# A nanobody against a nuclear transport factor 2 family protein

Target, a nuclear transport factor 2 family protein from leotiomyceta: MSSSDGLVPVIIYLVGQSRVNDVVLADENTESFEHLAASFYSTLRPKIPEFFLEQGERTITQMWVEWDRGSADLLPQETEIVEGNFRAVLRILALRRGVDMIRVWLNEIE

Starting nanobody, numbered sequentially: QVQLQESGGGLVQPGGSLRLSCAASGFTLSDYNLYWVRQAPEKGLEWVSTIYKKTGRIYYKDSVKGRFTVSRDNAKNTLYLQMNSLKPEDAAQYYCAAQKKTSSLELDYRGQGTQVTVSS

Computed backbone of the complex, before any changes:
Amino acid sequence: MSSSDGLVPVIIYLVGQSRVNDVVLADENTESFEHLAASFYSTLRPKIPEFFLEQGERTITQMWVEWDRGSADLLPQETEIVEGNFRAVLRILALRRGVDMIRVWLNEIE
Amino acid sequence: QVQLQESGGGLVQPGGSLRLSCAASGFTLSDYNLYWVRQAPEKGLEWVSTIYKKTGRIYYKDSVKGRFTVSRDNAKNTLYLQMNSLKPEDAAQYYCAAQKKTSSLELDYRGQGTQVTVSS
């Protein structure tokens, strides 16, 4: 069991702009949902137009896996990633070799 | 039919004033976060100001603070931008935009724009 195999390539994208996406190496050993979300934000940040950051930096608060269902009949269409399941979700993504995508959302500003 | 329509642009001398209007049809402006943005030939799209729907708070780009004032008339479903002490660097096509949720990067509606030219 190599610890170096704990990195999962996955496509992530920010809802609303098709060009704000990237491929990340998600760490199966990340400490929390918040750490995972912060790493995704850091990767996407250079592609976020400054127009959307007028009140400073943002945070990712919601993440959903979009399962490529052609690979497994038993998977739902999508699954929300939360503190209680993120490690299991990352393990499934790794077993499926990154064919699935993660859709992310930012905190609301009001 | 949903649309935003800007008006009030024109030619003005440095130090002059203009008031831009952005009339909405087909939706209620107060249900949206509202933006003024501008685009000059040598620059990309530049944020000018925002009014947030829930709090009513208004934020301005630092370079326009004190010179520009945003207001909204809900009865007329119209957003305004009062521009005073205009400078050559303010010359641009001005657009208003509306966004329901800030959790994504989608601007739901944007107008066709109105041109502001500042010249002596």
């Amino acid at each position: 069991m190599s610890s170096s195999d704990g990195l999962v390539p996955v496509i992530i994208y920010l809802v609303g702009q098709s060009r704000v996406n990237d491929v990340v190496l998600a760490d199966e050993n990340t400490e929390s949902f918040e750490h995972l979300a912060a790493s995704f934000y850091s990767t996407l940040r250079p592609k976020i137009p400054e127009f959307f950051l007028e009140q400073g930096e943002r945070t990712i608060t919601q993440m959903w896996v979009e399962w490529d269902r052609g690979s497994a009949d038993l998977l739902p269409q999508e699954t929300e990633i939360v503190e209680g399941n993120f490690r299991a979700v990352l393990r499934i993504l790794a077993l499926r070799r990154g064919v699935d995508m993660i859709r992310v959302w930012l905190n609301e500003i009001e | 039919q949903v649309q935003l329509q800007e008006s009030g642009g024109g030619l003005v001398q440095p130090g002059g004033s203009l008031r831009l209007s952005c009339a909405a049809s087909g939706f209620t402006l107060s249900d949206y976060n509202l933006y003024w943005v501008r685009q000059a030939p040598e620059k990309g799209l530049e944020w000018v100001s925002t009014i947030y729907k829930k709090t009513g708070r208004i934020y301005y780009k630092d370079s326009v603070k004190g010179r520009f004032t945003v207001s909204r008339d809900n009865a007329k479903n119209t957003l305004y931008l009062q521009m005073n002490s205009l400078k050559p660097e303010d010359a641009a096509q001005y657009y208003c935009a509306a966004q329901k949720k800030t959790s994504s990067l989608e601007l739901d509606y944007r107008g066709q724009g109105t041109q502001v030219t500042v010249s002596s």

All complexes here are modeled, and all binding outcomes are predicted from them rather than measured.

## The CDR2 and CDR3 contacts

What does L107I do in CDR3? It is computed to be favorable, and this mutant becomes the parent. Leucine rests against target F51, whereas isoleucine grazes both F51 and F52, and binder Y52 loses a hydrogen bond to target Q55. These contacts do not readily explain the gain.

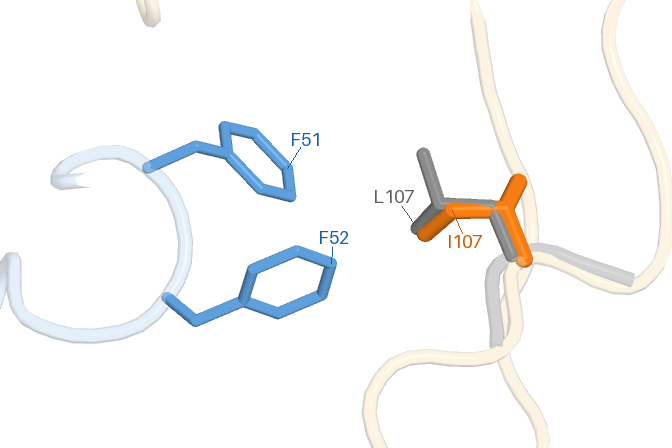
L107I beside target F51 and F52, with the old side chain gray, the new one orange and target residues blue. Here and below, any dashes link polar atoms that lie close in one sampled model; a bond that most other predictions lack is treated as absent in the text.

How does T50R+T55R+S103F fare? The mutant is computed to be strongly unfavorable, with no reliable binding pose. In the parent, binder T55 hydrogen-bonds to the backbone of target E110, and binder S103 to target L106 and E108. Either site may be disturbed, or arginine may not fit at binder position 50.

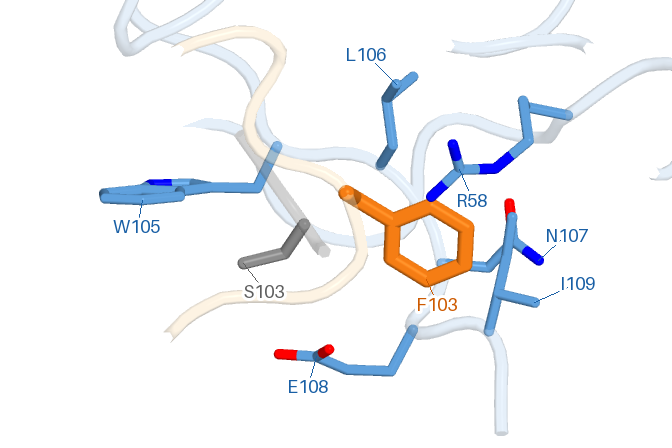
S103F overlaid on the parent's pose, near target W105, L106 and E108.

What comes of K101R+S103M+E106L? It is computed to be strongly unfavorable, and the nanobody cannot be placed with confidence. Binder K101 and E106 only brush target E108 and G16, respectively. Binder S103 has more contacts to lose, but its effect cannot be separated from theirs.

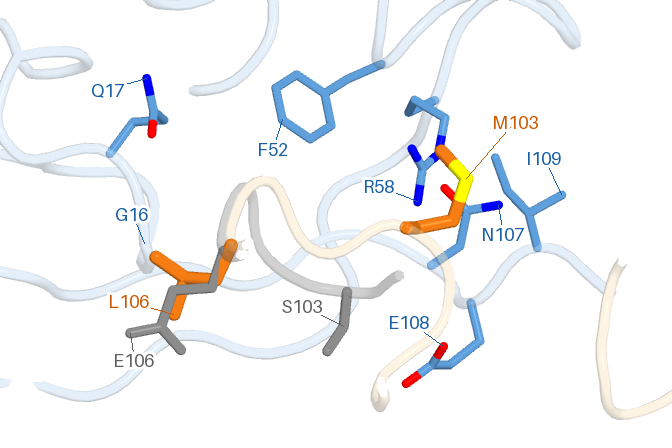
S103M+E106L overlaid on the parent's pose, near target G16, Q17 and E108.

What about Y52R+S103Y+L105S? This combination is computed to be highly unfavorable, leaving no dependable pose. Binder L105 sits among target L14, V20, I48 and F52, and a small polar serine would probably leave that hydrophobic pocket unfilled.

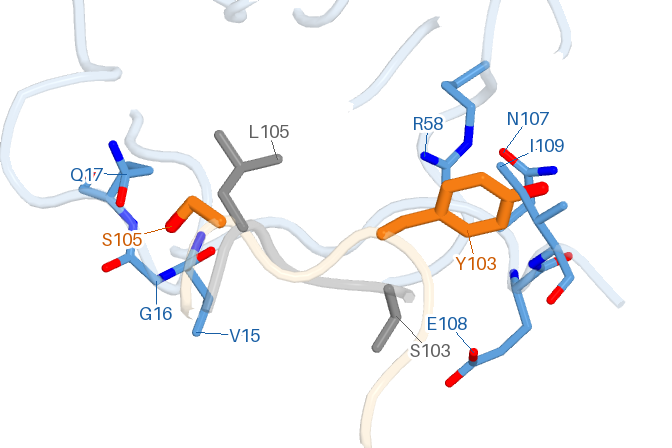
S103Y+L105S on the parent's pose, with target V15, G16 and E108.

How does Y59V+S103Y+E106Q compare with the parent? It is computed to be strongly unfavorable, and its placement is uncertain. Valine may not reach target Q55 as binder Y59 does, while the new tyrosine may forfeit serine's hydrogen bond to target E108.

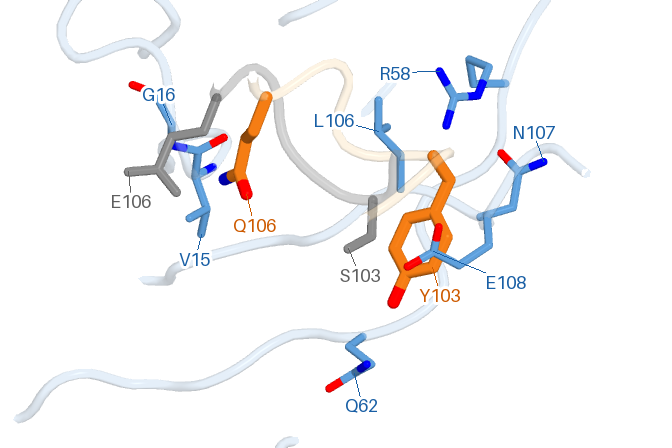
S103Y+E106Q on the parent's pose, with target G16, L106 and E108.

What does Y52F do alone? Removing this hydroxyl is computed to be unfavorable. The ring still lies against target I109 and E110, but both it and binder Y59 lose touch with target Q55, which meets binder W47 instead. Poorer packing around that glutamine may be the cost.

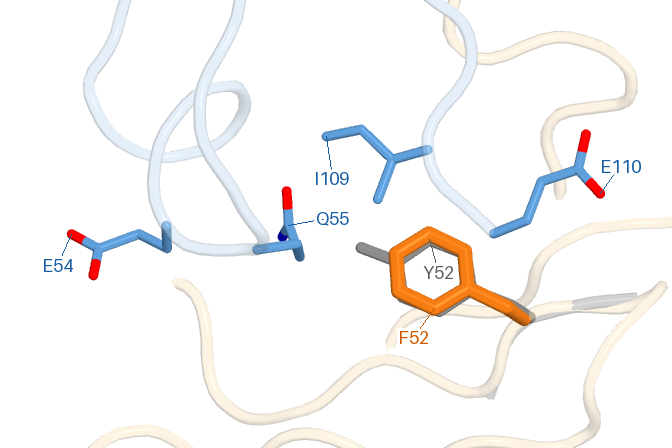
Y52F with target Q55, I109 and E110.

And S104N? It is computed to be unfavorable. Serine fits against target V15 and W105, while asparagine only skims V15, and binder S103 also loses its packing with target W105. The longer side chain may unseat this stretch of CDR3, and new hydrogen bonds from binder Y35 and Y52 to target Q55 apparently do not compensate.

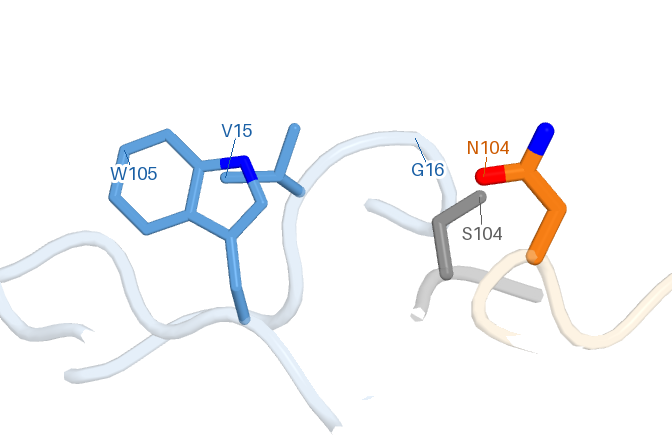
S104N with target V15, G16 and W105.

What happens with Y52D+R57Y+I107Q? The result is computed to be strongly unfavorable, without a trustworthy pose. Aspartate may repel target E110, and glutamine brings a polar group toward target F51 and F52. Binder R57 has no stable contact to lose.

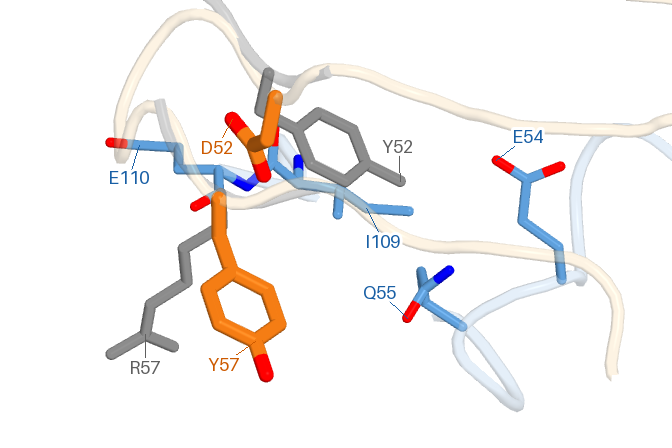
Y52D+R57Y overlaid on the parent's pose, near target Q55, I109 and E110.

Where does T102V+S104R+L105G lead? It is computed to be highly unfavorable, and no convincing complex emerges. Binder T102 hydrogen-bonds with target R58, E108 and I109, and valine lacks the hydroxyl behind part of that network. Glycine, meanwhile, offers the hydrophobic pocket no side chain. Either loss could matter.

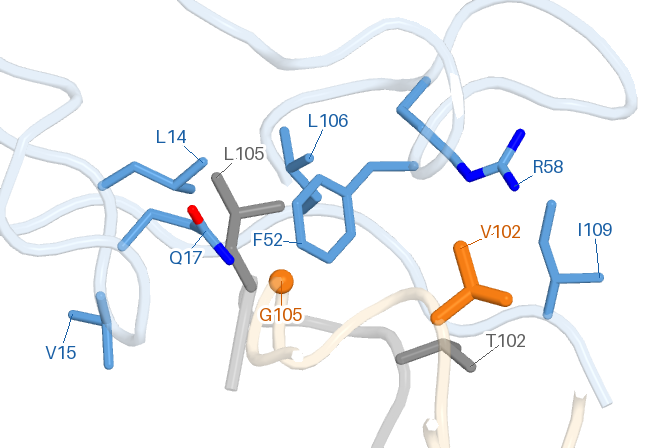
L105G+T102V with target L14, F52, R58 and I109.

What is the effect of Y52F+K54R+K101N? It is computed to be strongly unfavorable. Arginine trades lysine's salt bridge with target E110 for a hydrogen bond to its backbone, which binder T55 loses. Phenylalanine again gives up target Q55, while asparagine, like lysine, grazes target E108. A new salt bridge between binder K61 and target E54 seems insufficient to offset these changes.

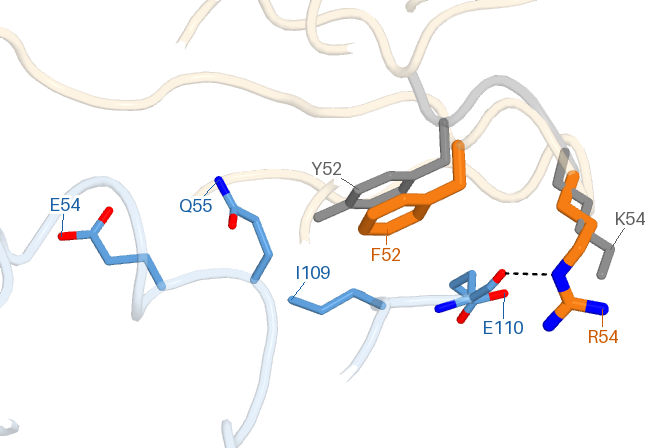
Y52F+K54R with target Q55, I109 and E110.

How does K54R+S104N+I107F turn out? This mutant is computed to be unfavorable. Arginine keeps the salt bridge to target E110, and phenylalanine presses against target F51 and F52. However, asparagine shifts to target G16, and binder S103 loses its backbone pairing with target L106 and its packing against target W105. The displaced loop may outweigh the added aromatic contact.

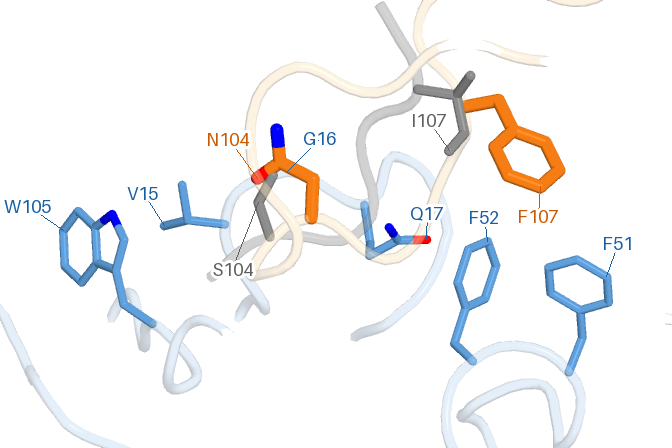
S104N+I107F with target G16, F51, F52 and W105.

Does T50L matter? It is computed to be strongly unfavorable, with no credible pose. Binder T50 has no persistent target contact in this parent, so lost contacts cannot explain the result. Leucine may be too bulky or too nonpolar near target E54.

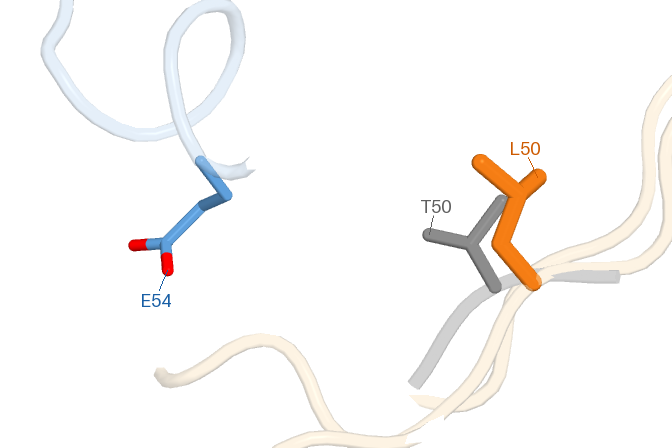
T50L with target E54.

## CDR3 and the hydrophobic pocket

What does Y52V+K101Y+L105I bring? It is computed to be favorable and becomes the new parent, retaining L107I. Valine keeps contact with target I109 and E110, and tyrosine only brushes target E108. Isoleucine leaves target I48 but holds L14, V20, F52 and the backbone pairing with V15. Target Q55 loses binder position 52 but gains a hydrogen bond from binder T50, and binder Y59 reaches target I109, although binder K54 and T55 loosen their hold on target E110. No single substitution can take the credit.

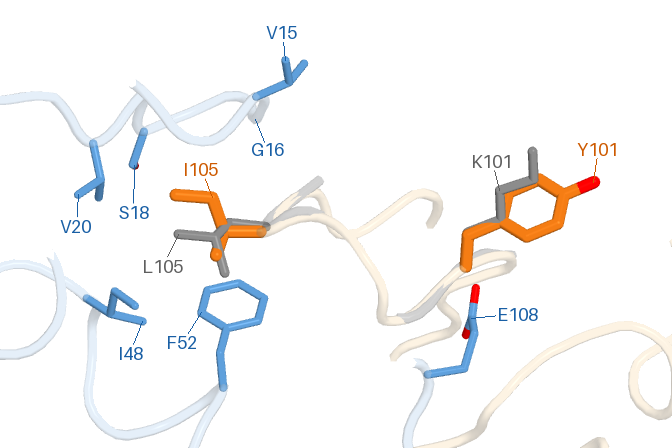
L105I+K101Y with target V20, I48, F52 and E108.

What follows from Y101K+T102V+E106I? The mutant is computed to be strongly unfavorable, and its pose is unresolved. Lysine restores a residue that earlier parents carry, so suspicion falls more on removing the hydroxyl of binder T102, or on altering the contact between binder E106 and target Q17.

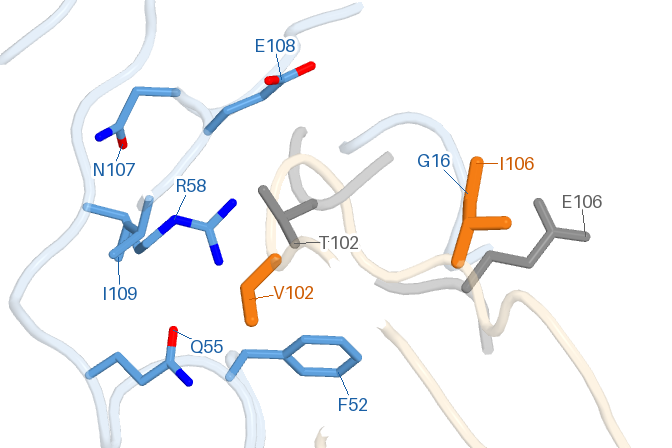
T102V+E106I with target G16, R58, E108 and I109.

How about V52F+Y101D+I105F? It is computed to be highly unfavorable, with no reliable placement. Aspartate puts a negative charge beside target E108, and the ring at binder position 105 may fit the pocket less well than isoleucine.

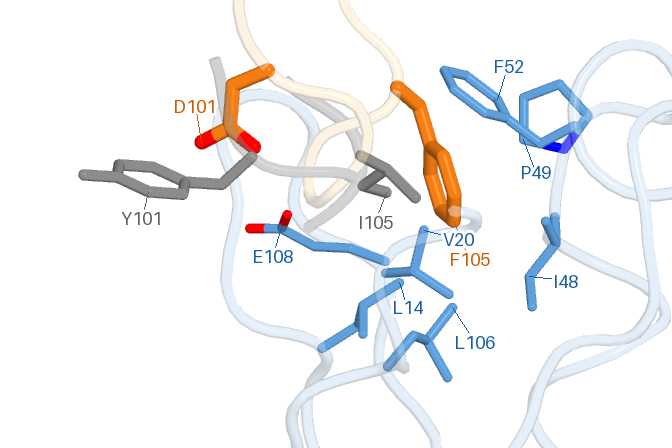
I105F+Y101D with target L14, V20, F52 and E108.

What does Y59A+S103E+I105W do? Together these are computed to be strongly unfavorable, yielding no dependable complex. Alanine removes a ring that meets target Q55 and I109, glutamate may repel target E108, and tryptophan may overfill the pocket.

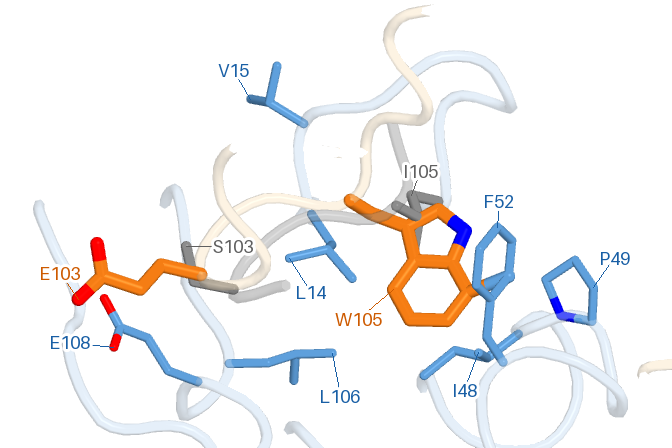
I105W+S103E with target L14, I48, F52 and E108.

And K54R+Y101N+I105F? This set is computed to be strongly unfavorable. The salt bridge to target E110 and the light touch on target E108 both survive. Phenylalanine gains target I48 and L106 but loses V20 and the backbone pairing with V15, suggesting a poorly seated CDR3.

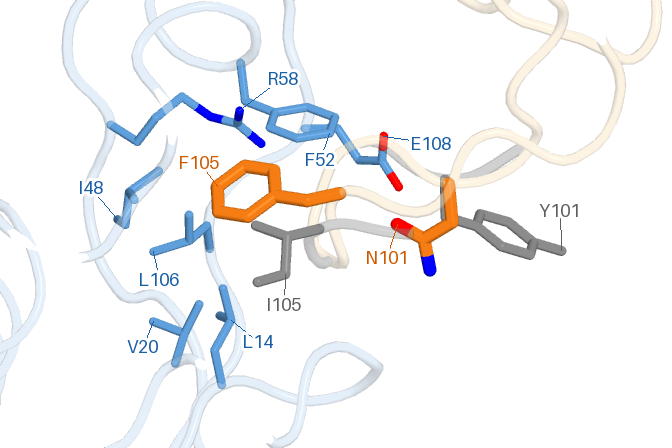
I105F+Y101N with target V20, I48, L106 and E108.

What does I105F do by itself? Even alone, it is computed to be strongly unfavorable. The ring keeps isoleucine's contacts and adds target I48 and L106, but binder I107 comes away from target F51 and F52, and binder Y59 from target I109. Extra bulk in the pocket appears to cost packing elsewhere.

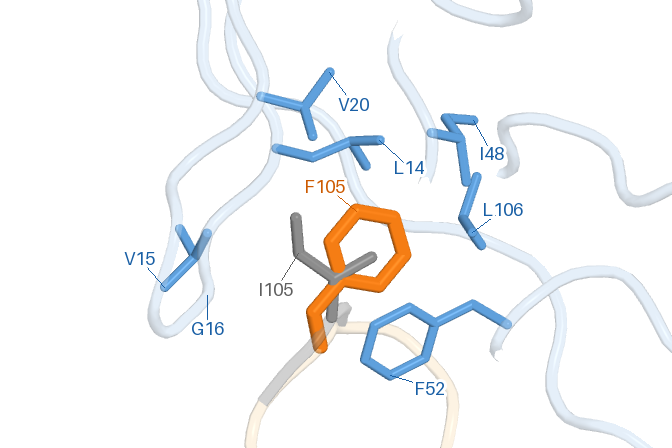
I105F with target L14, V20, I48, F52 and L106.

How does S103R fare? It is computed to be roughly neutral, so the parent stays. Arginine retains the packing against target W105 and the backbone pairing with target L106, while the hydrogen bond to target E108 disappears and binder Y59 leaves target I109. Neither size nor loss of that hydrogen bond, then, seems enough to explain the earlier mutants at binder position 103.

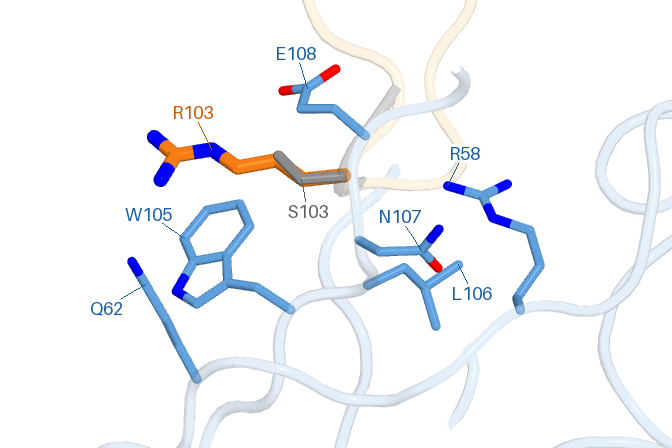
S103R with target W105, L106 and E108.

## The whole interface

The best design carries Y52V+K101Y+L105I+L107I. It is computed to be far more favorable than the start, with moderate confidence in its predicted interface.

Its sequence: QVQLQESGGGLVQPGGSLRLSCAASGFTLSDYNLYWVRQAPEKGLEWVSTIVKKTGRIYYKDSVKGRFTVSRDNAKNTLYLQMNSLKPEDAAQYYCAAQKYTSSIEIDYRGQGTQVTVSS

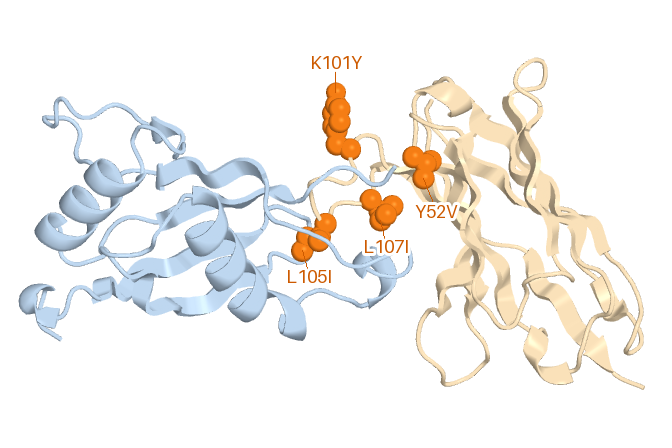
The final complex, with the target pale blue, the binder pale orange and side chains that differ from the start as orange spheres.

What does this target want from a binder? The predictions favor leucine or isoleucine at binder position 105, set against target L14, V20 and F52. Binder Y35, V37, W47 and I107 cover target F51, with isoleucine preferred to leucine at 107. The favored designs keep binder T102 for its hydrogen bonds, although it is never varied alone, and a small serine at 104. Binder position 103 accepts serine or arginine, both preserving the backbone pairing with target L106.

In CDR2, the predictions favor binder T50 and Y59 beside target Q55, and a salt bridge from binder K54 to target E110. Binder position 52 covers target I109 and E110, as tyrosine or, alongside K101Y+L105I, as valine. The clearest substitutions to avoid are I105F and T50L, followed by S104N and Y52F. Acidic residues facing target E108 or E110, and tiny or polar residues in the pocket, also look unfavorable, though that evidence comes only from combined substitutions.